Student: The target is a NUDIX hydrolase from Actinomycetes: MTDTTAQDAHEDRRPTPRREGAGSRLTCLGPSAAPAFEAVTSAAVVAVTDDGTLLLADLARGVDLPGGHVQRGDGSPEQTARRETWEEVRAELADLLLVEVVESDYFGPDDLTYMLIYAARVLSLQPWTGGHESAGRVLLPPADFLARYQGTHPDLMRHLVTTALAALAAS

The starting nanobody is: EVQLVESGGGLVQPGRSLTLSCAASGFDFDDYIVGWYRQAPGKQRELVAAIAGLKTKYADSVKGRFTISRDNAKNSIYLQMNSLRPEDTALYYCAAMHWMNFEFDYWGQGTQVTVSS

Structure prediction before any mutation:
């Protein structure tokens, strides 16, 4: 790290780890894009309860949408989304609505990858028994989640949540 | 606290092999894009190899010689480096990036690999 920000200047001593950009460009393609499953790296869900709160995972990186990488044995991005939701928050979801396809150029312009973001209503919550990397589940109003979100793309997260809520309201 | 710790660097002769390891603590690698980057003196840091879910990528300069692998049970990734060349001399870093963010959350301190006669 060249500049390392060797700042000199009283480096931040943030409570969270420092993050550095990978140079990736993230592009929202909309729900009509249809990437080949082999190029899909991950799936996540904006999971909404009957009273309008979001069901979120309490992860090492902070509170976030349930989701994760496609793994061996997943036959579709929907299966990834349902598996990650069960693993991280012990929830069953109603029908999944695809609301956004996010394209990443992390591996270069000739090797684009995709994250699929779904919206769904929560059908049931099962007892939390631990597991995976989640320390638990958290229910937050959408505005509270967006205010607490600590990821590096807060405008993207706002777009995802807003779009998911609109899609569920129209269905 | 999240940490990434590299190990396995050293001095080796051209043509030999070396395996780097990176162990994570404080988080599970499963949901991270993880990879190896290197920086030689006077050069910019460059990707060597990465794993994102089931997808792997290699820099052209190392394809066929280097193999990245992940062992989720040990919360570790590895870089098997075969047929080493002097041009592979660099400080090698492990890095992790959450699949949603596409910006590195964590970097290791680096392990030096030196390939010389």
């Amino acid at each position: 790290m060249t500049d390392t920000t060797a700042q000199d200047a009283h480096e931040d001593r943030r409570p969270t780890p420092r993050r550095e950009g990978a140079g990736s460009r993230l592009t929202c393609l909309g729900p009509s894009a249809a990437p080949a499953f082999e190029a899909v790296t991950s799936a996540a869900v904006v999971a909404v309860t009957d009273d309008g709160t979001l069901l979120l995972a309490d992860l090492a990186r902070g509170v976030d949408l349930p989701g994760g990488h496609v793994q061996r044995g997943d036959g579709s991005p929907e299966q990834t989304a349902r598996r990650e939701t069960w693993e991280e928050v012990r929830a069953e979801l109603a029908d999944l609505l695809l609301v956004e396809v996010v394209e990443s150029d992390y591996f270069g312009p000739d090797d684009l990858t995709y994250m699929l973001i779904y919206a769904a209503r929560v059908l049931s919550l099962q007892p939390w028994t631990g597991g995976h990397e989640s320390a638990g589940r958290v229910l937050l109003p959408p505005a509270d989640f967006l205010a607490r979100y600590q990821g590096t793309h807060p405008d993207l997260m706002r777009h995802l949540v807003t779009t998911a809520l609109a899609a569920l309201a129209a269905s | 606290e999240v940490q990434l710790v590299e190990s396995g660097g050293g001095l080796v002769q051209p043509g030999r092999s070396l395996t780097l390891s990176c162990a994570a603590s404080g988080f599970d690698f499963d949901d991270y894009i993880v990879g190896w980057y290197r920086q030689a003196p006077g050069k910019q840091r460059e990707l060597v190899a990465a794993i994102a879910g089931l997808k792997t990528k290699y820099a052209d300069s190392v394809k066929g010689r280097f193999t990245i692998s992940r062992d989720n049970a040990k919360n570790s990734i590895y870089l098997q480096m075969n047929s080493l060349r002097p041009e592979d001399t660099a400080l090698y870093y492990c890095a992790a990036m959450h699949w949603m963010n596409f910006e590195f959350d964590y970097w290791g301190q680096g392990t030096q690999v030196t390939v010389s006669s």

How does it sit on the target?

Tutor: All structures and binding effects here are inferred by computation rather than observed. Numbering runs sequentially along each chain, not by an antibody scheme. In CDR3, W99 lies against target S42, A44, G67 to H69 and M115, while F102 covers target L26, Y106 and M115. CDR2 meets target H69 to R72 and F107. In CDR1, D31 sits near target E84 and E88.

Student: Binder H98 hydrogen-bonds to target R61, and F104 touches target A22 and Y106. Does H98Y+F104P damage the interface?

Tutor: No, predicted binding holds. Y98 still rests on target R61, while P104 makes no lasting contact, suggesting F104 is dispensable. Ties aren't carried forward, so the start remains the best design so far.

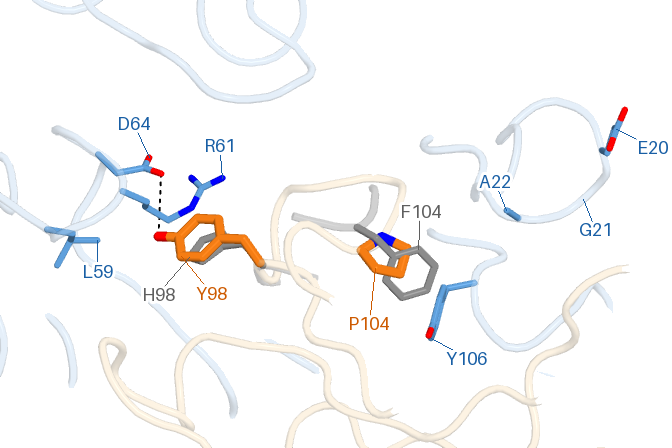
H98Y+F104P near target R61 and Y106, with old side chains gray, new ones orange and target residues blue. Throughout, dashed lines are the polar contacts of just the one model drawn; a bond that most other predictions lack is treated as absent in the text.

Student: D31K+W99S alters the aspartate near target E88 and the tryptophan against target H69 and M115. How does it compare?

Tutor: It is predicted to bind about as well. K31 forms a salt bridge with target E88, while S99 loses most of the tryptophan's packing. A gain may offset a loss.

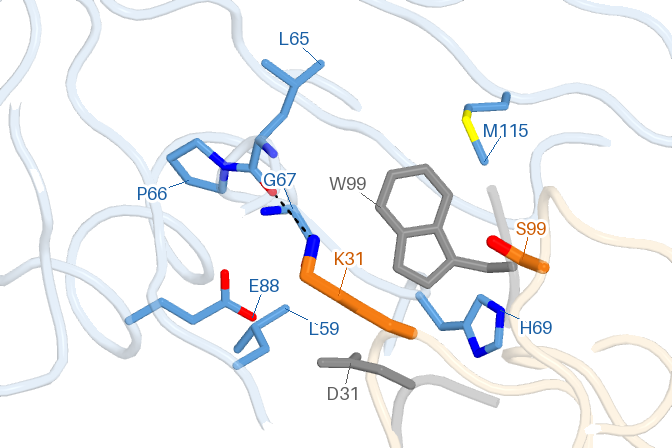
D31K+W99S near target H69, E88 and M115.

Student: Binder G53 makes a backbone hydrogen bond to target H69, which W99 also touches. Would G53I+W99N be better or worse?

Tutor: Worse, by prediction. That bond disappears, both new residues only graze the target, and binder L54 leaves target V70 and Q71. Isoleucine may not fit where glycine did, though this round doesn't isolate it.

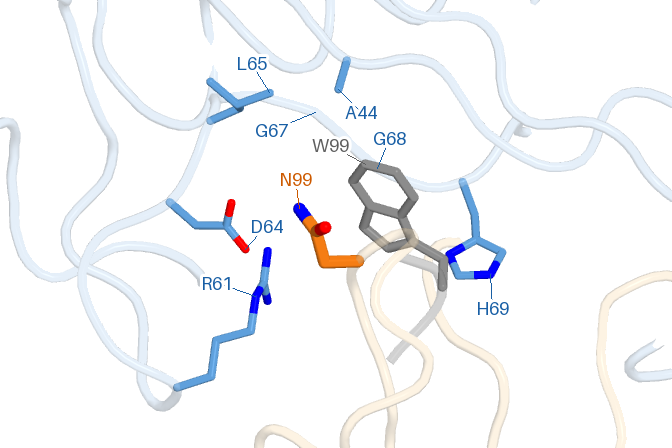
W99N near target G67, G68 and H69.

Student: Binder Y32 brushes target R61 and H69, and E103 brushes target T152 and H153. Is Y32W+E103V harmful?

Tutor: No, binding likely holds. Both replacements stay in marginal contact, which probably explains it.

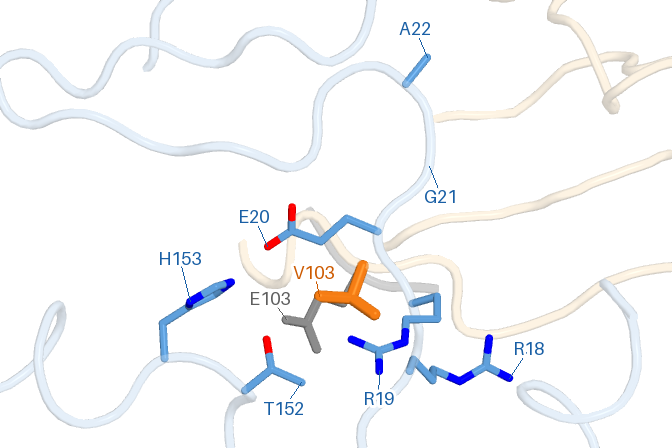
E103V near target R19, T152 and H153.

Student: Binder A52 touches target F107, and K55 pairs with target D111. How does A52S+K55S bind?

Tutor: More weakly, in the model. Both serines touch target F107 and S52 hydrogen-bonds to target H69, but the salt bridge and binder G53's backbone bond are gone. Either loss could matter.

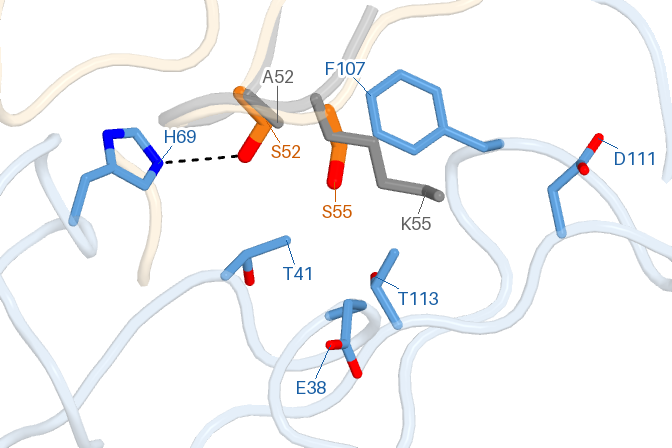
A52S+K55S near target H69, F107 and D111.

Student: Would H98E, replacing the histidine bonded to target R61, help or hurt?

Tutor: Neither, the prediction says. E98 forms a salt bridge with that arginine, perhaps just trading one polar contact for a comparable one.

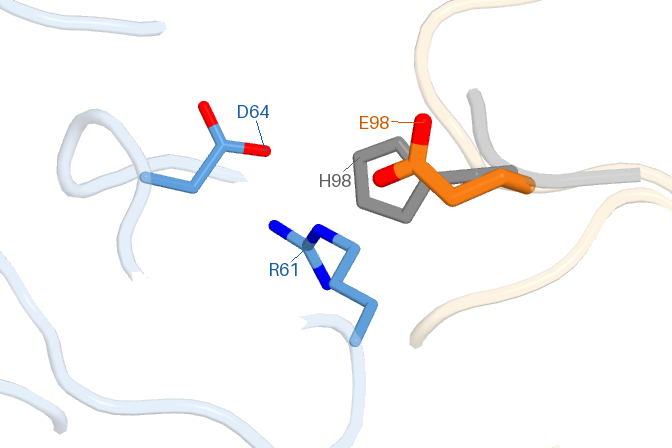
H98E near target R61 and D64.

Student: Given the tryptophan's broad contact from target S42 to M115 across its site, does W99Q do damage?

Tutor: No, binding is expected to hold. Q99 still touches target H69 and M115 and hydrogen-bonds to the histidine, which may compensate for its smaller size.

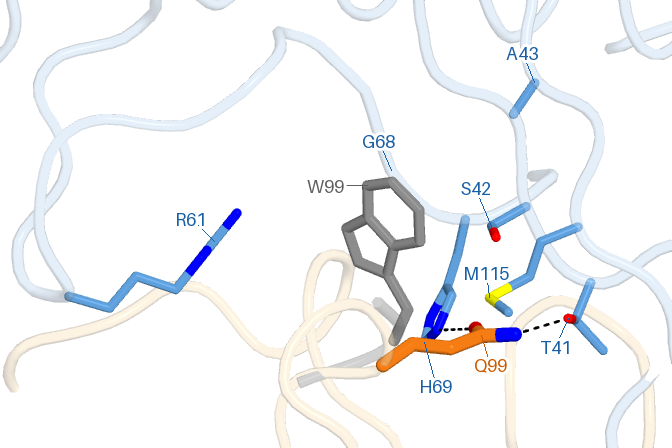
W99Q near target S42, H69 and M115.

Student: Binder E103 skims target T152 and H153, while D105 has no stable partner. How does E103R+D105Y compare?

Tutor: Modelled binding is about the same. R103 settles against target T152 and Y105 finds no partner, so neither acid seems essential.

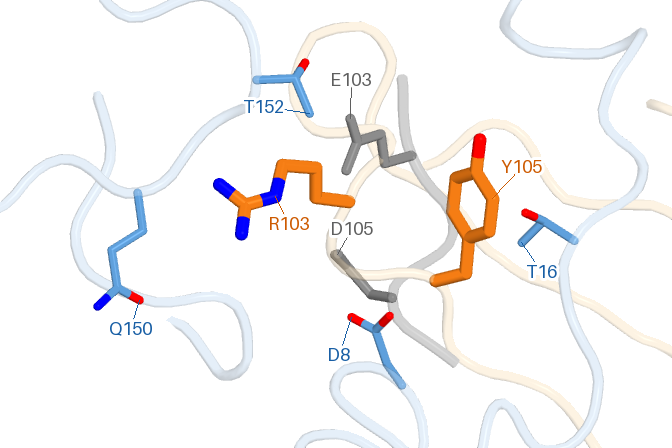
E103R+D105Y near target Q150 and T152, with the old binder laid onto the new pose.

Student: Binder N101 has a backbone hydrogen bond to target H153, which E103 also skims. Is N101F+E103L better or worse?

Tutor: Neither, by prediction. F101 keeps the bond and reaches target L26 and Y149, while L103 meets target T152. The contacts don't explain why this extra packing brings no gain.

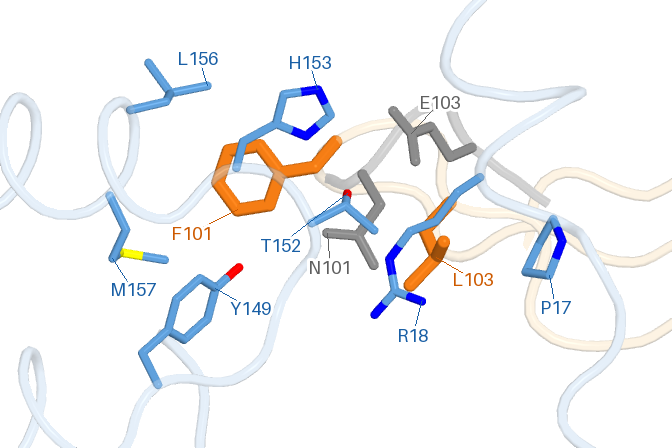
N101F+E103L near target Y149, T152 and H153.

Student: Binder M100 rests on target M115, next to N101's bond with target H153. Does M100K+N101S hurt?

Tutor: No, binding likely holds. That bond is lost and K100 approaches the positive target R61, but its contacts with target D64 and the L65 backbone may compensate.

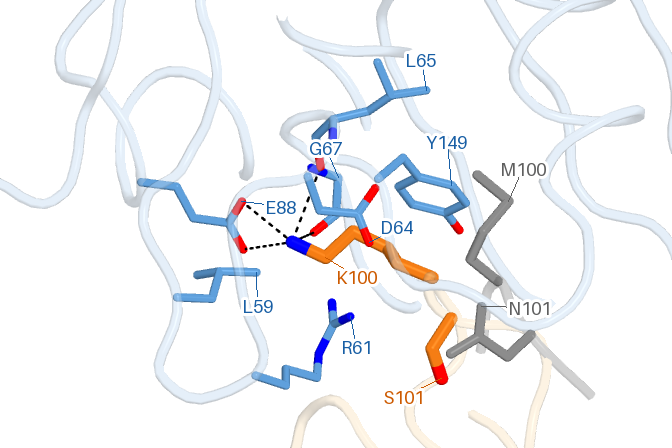
M100K+N101S near target R61, D64 and L65.

Student: Binder K55 contacts target D111 and T113, and F104 contacts target A22 and Y106. How does K55R+F104L bind?

Tutor: Much like the start, in the model. R55 preserves the salt bridge and L104 loses steady contact, again suggesting that position contributes little.

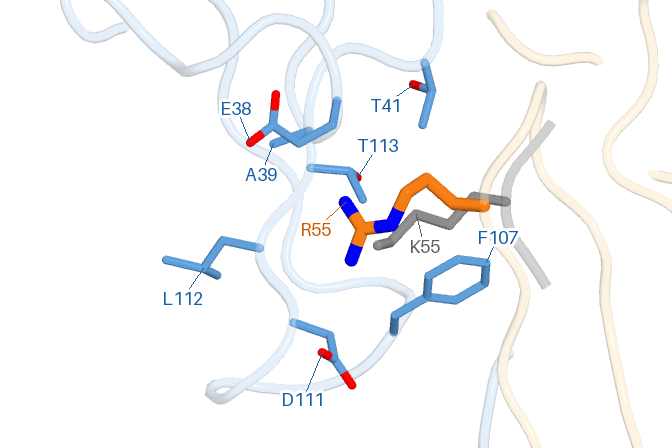
K55R near target D111 and T113.

Student: Would D31N alone, beside target E84 and E88, make things better or worse?

Tutor: Better, by prediction, and it becomes the best design so far. N31 hydrogen-bonds to target E88 and the G67 backbone. A neutral amide of similar size probably relieves repulsion between acids while supplying a hydrogen-bond donor.

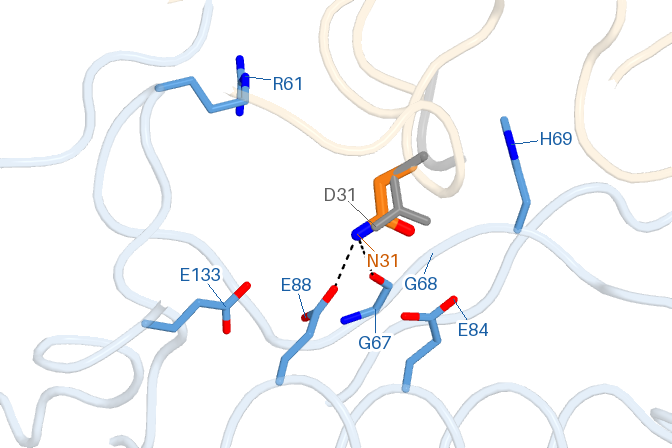
D31N near target G67, E84 and E88.

Student: In that design, A52 touches target F107, and N101 bonds to target T152 and H153. Does adding A52Y+N101E damage the interface?

Tutor: No, predicted binding stays level. Y52 reaches target T41, D111 and T113, and E101 pairs with target R61. But the pose shifts, binder D30 loses its bond to target H69, and binder K57 replaces K55 opposite target D111. These effects may cancel.

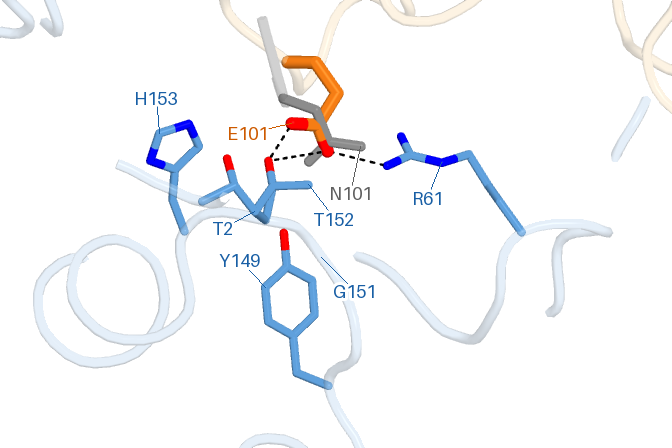
N101E near target R61, T152 and H153.

Student: Binder H98 bonds to target R61, and F102 covers target L26, S104, Y106 and M115. How does H98F+F102L compare?

Tutor: It is predicted to bind more tightly, so both changes join D31N in the best design so far. F98 lies against target L59 and R61, while L102 touches target S24 to L26 and H153. Phenylalanine may suit the leucine and the arginine's flat face, but neither change is tested alone.

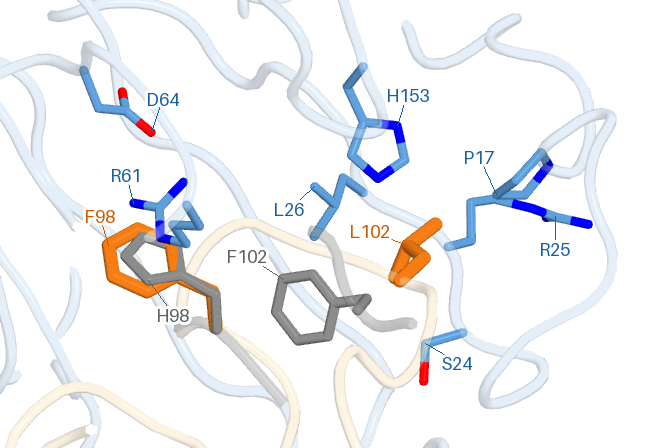
H98F+F102L near target L26, R61 and H153.

Student: Binder D30 has a backbone bond to target H69, and L54 lies along target V70, Q71 and R72. Would D30L+L54P help or hurt?

Tutor: Predicted binding is far worse. L30 keeps its bond, but P54 hardly reaches the target, the pose shifts, and binder F98 leaves target L59. Proline is the likelier cause, since it removes leucine's packing and constrains the loop.

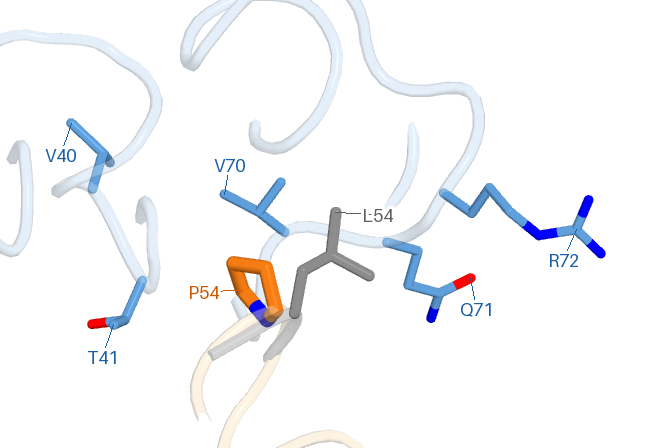
L54P near target V70, Q71 and R72.

Student: Binder D28 sits near target E133, and Y32 grazes target R61 and H69. Is D28E+Y32N damaging?

Tutor: Yes, binding likely suffers. E28 touches the similarly charged target E133, and N32 only brushes target H69. Repulsion or lost aromatic support for the loop could contribute, but the contacts don't settle it.

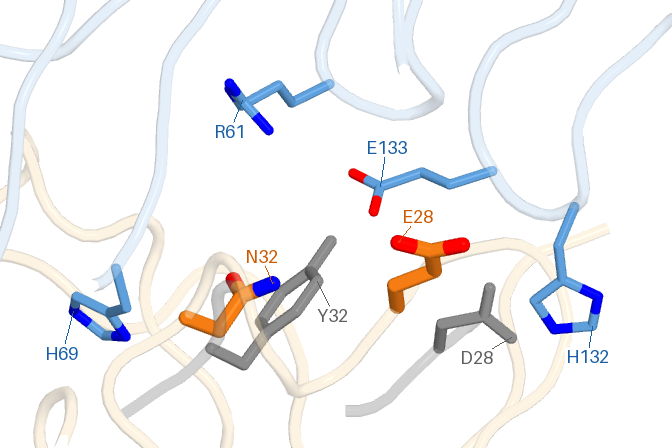
D28E+Y32N near target R61, H69 and E133.

Student: Binder A52 touches target F107, and L102 touches target S24 to L26 and H153. How does A52M+L102F bind?

Tutor: More tightly, by prediction, making it the best design so far. M52 spans target T41, Y106, F107 and T113, and the restored F102 regains target S104, Y106 and M115. Fuller nonpolar packing probably helps, though the credit can't be divided.

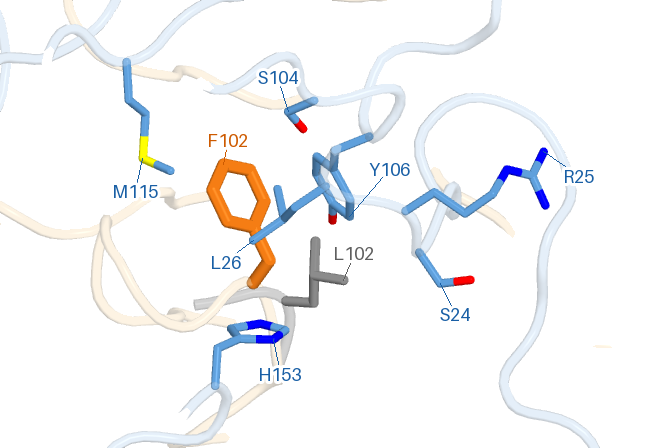
L102F near target L26, S104, Y106 and M115.

Student: Which design ranks highest overall?

Tutor: The one carrying D31N+A52M+H98F, predicted to bind far better than the start, with a confidently modelled interface: EVQLVESGGGLVQPGRSLTLSCAASGFDFDNYIVGWYRQAPGKQRELVAAIMGLKTKYADSVKGRFTISRDNAKNSIYLQMNSLRPEDTALYYCAAMFWMNFEFDYWGQGTQVTVSS

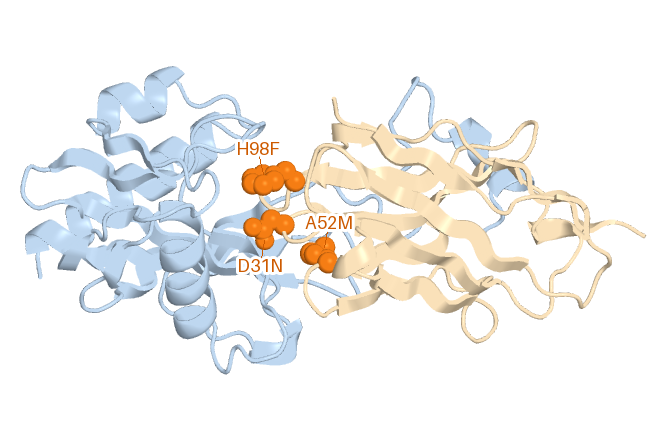
The final complex, with the target pale blue, the binder pale orange and the side chains of D31N+A52M+H98F as orange spheres.

Student: So what does this target want from a binder?

Tutor: The predictions most clearly favor a neutral hydrogen-bonding side chain at binder position 31, facing target E84 and E88. On evidence from paired changes, they also favor methionine at 52 against target Y106 and F107, and phenylalanine at 98 against target L59 and R61.

Binder G53, L54, W99 and F102 carry much of the remaining interface, although 99 tolerates glutamine and leucine at 102 appears in one improved design. A positive CDR2 side chain near target D111 seems useful, while binder positions 101 and 103 to 105 look permissive.

The predictions argue against an acid at binder position 31 and, with the blame less certain, against bulk at 53, serines at both 52 and 55, D28E+Y32N, and especially proline at 54.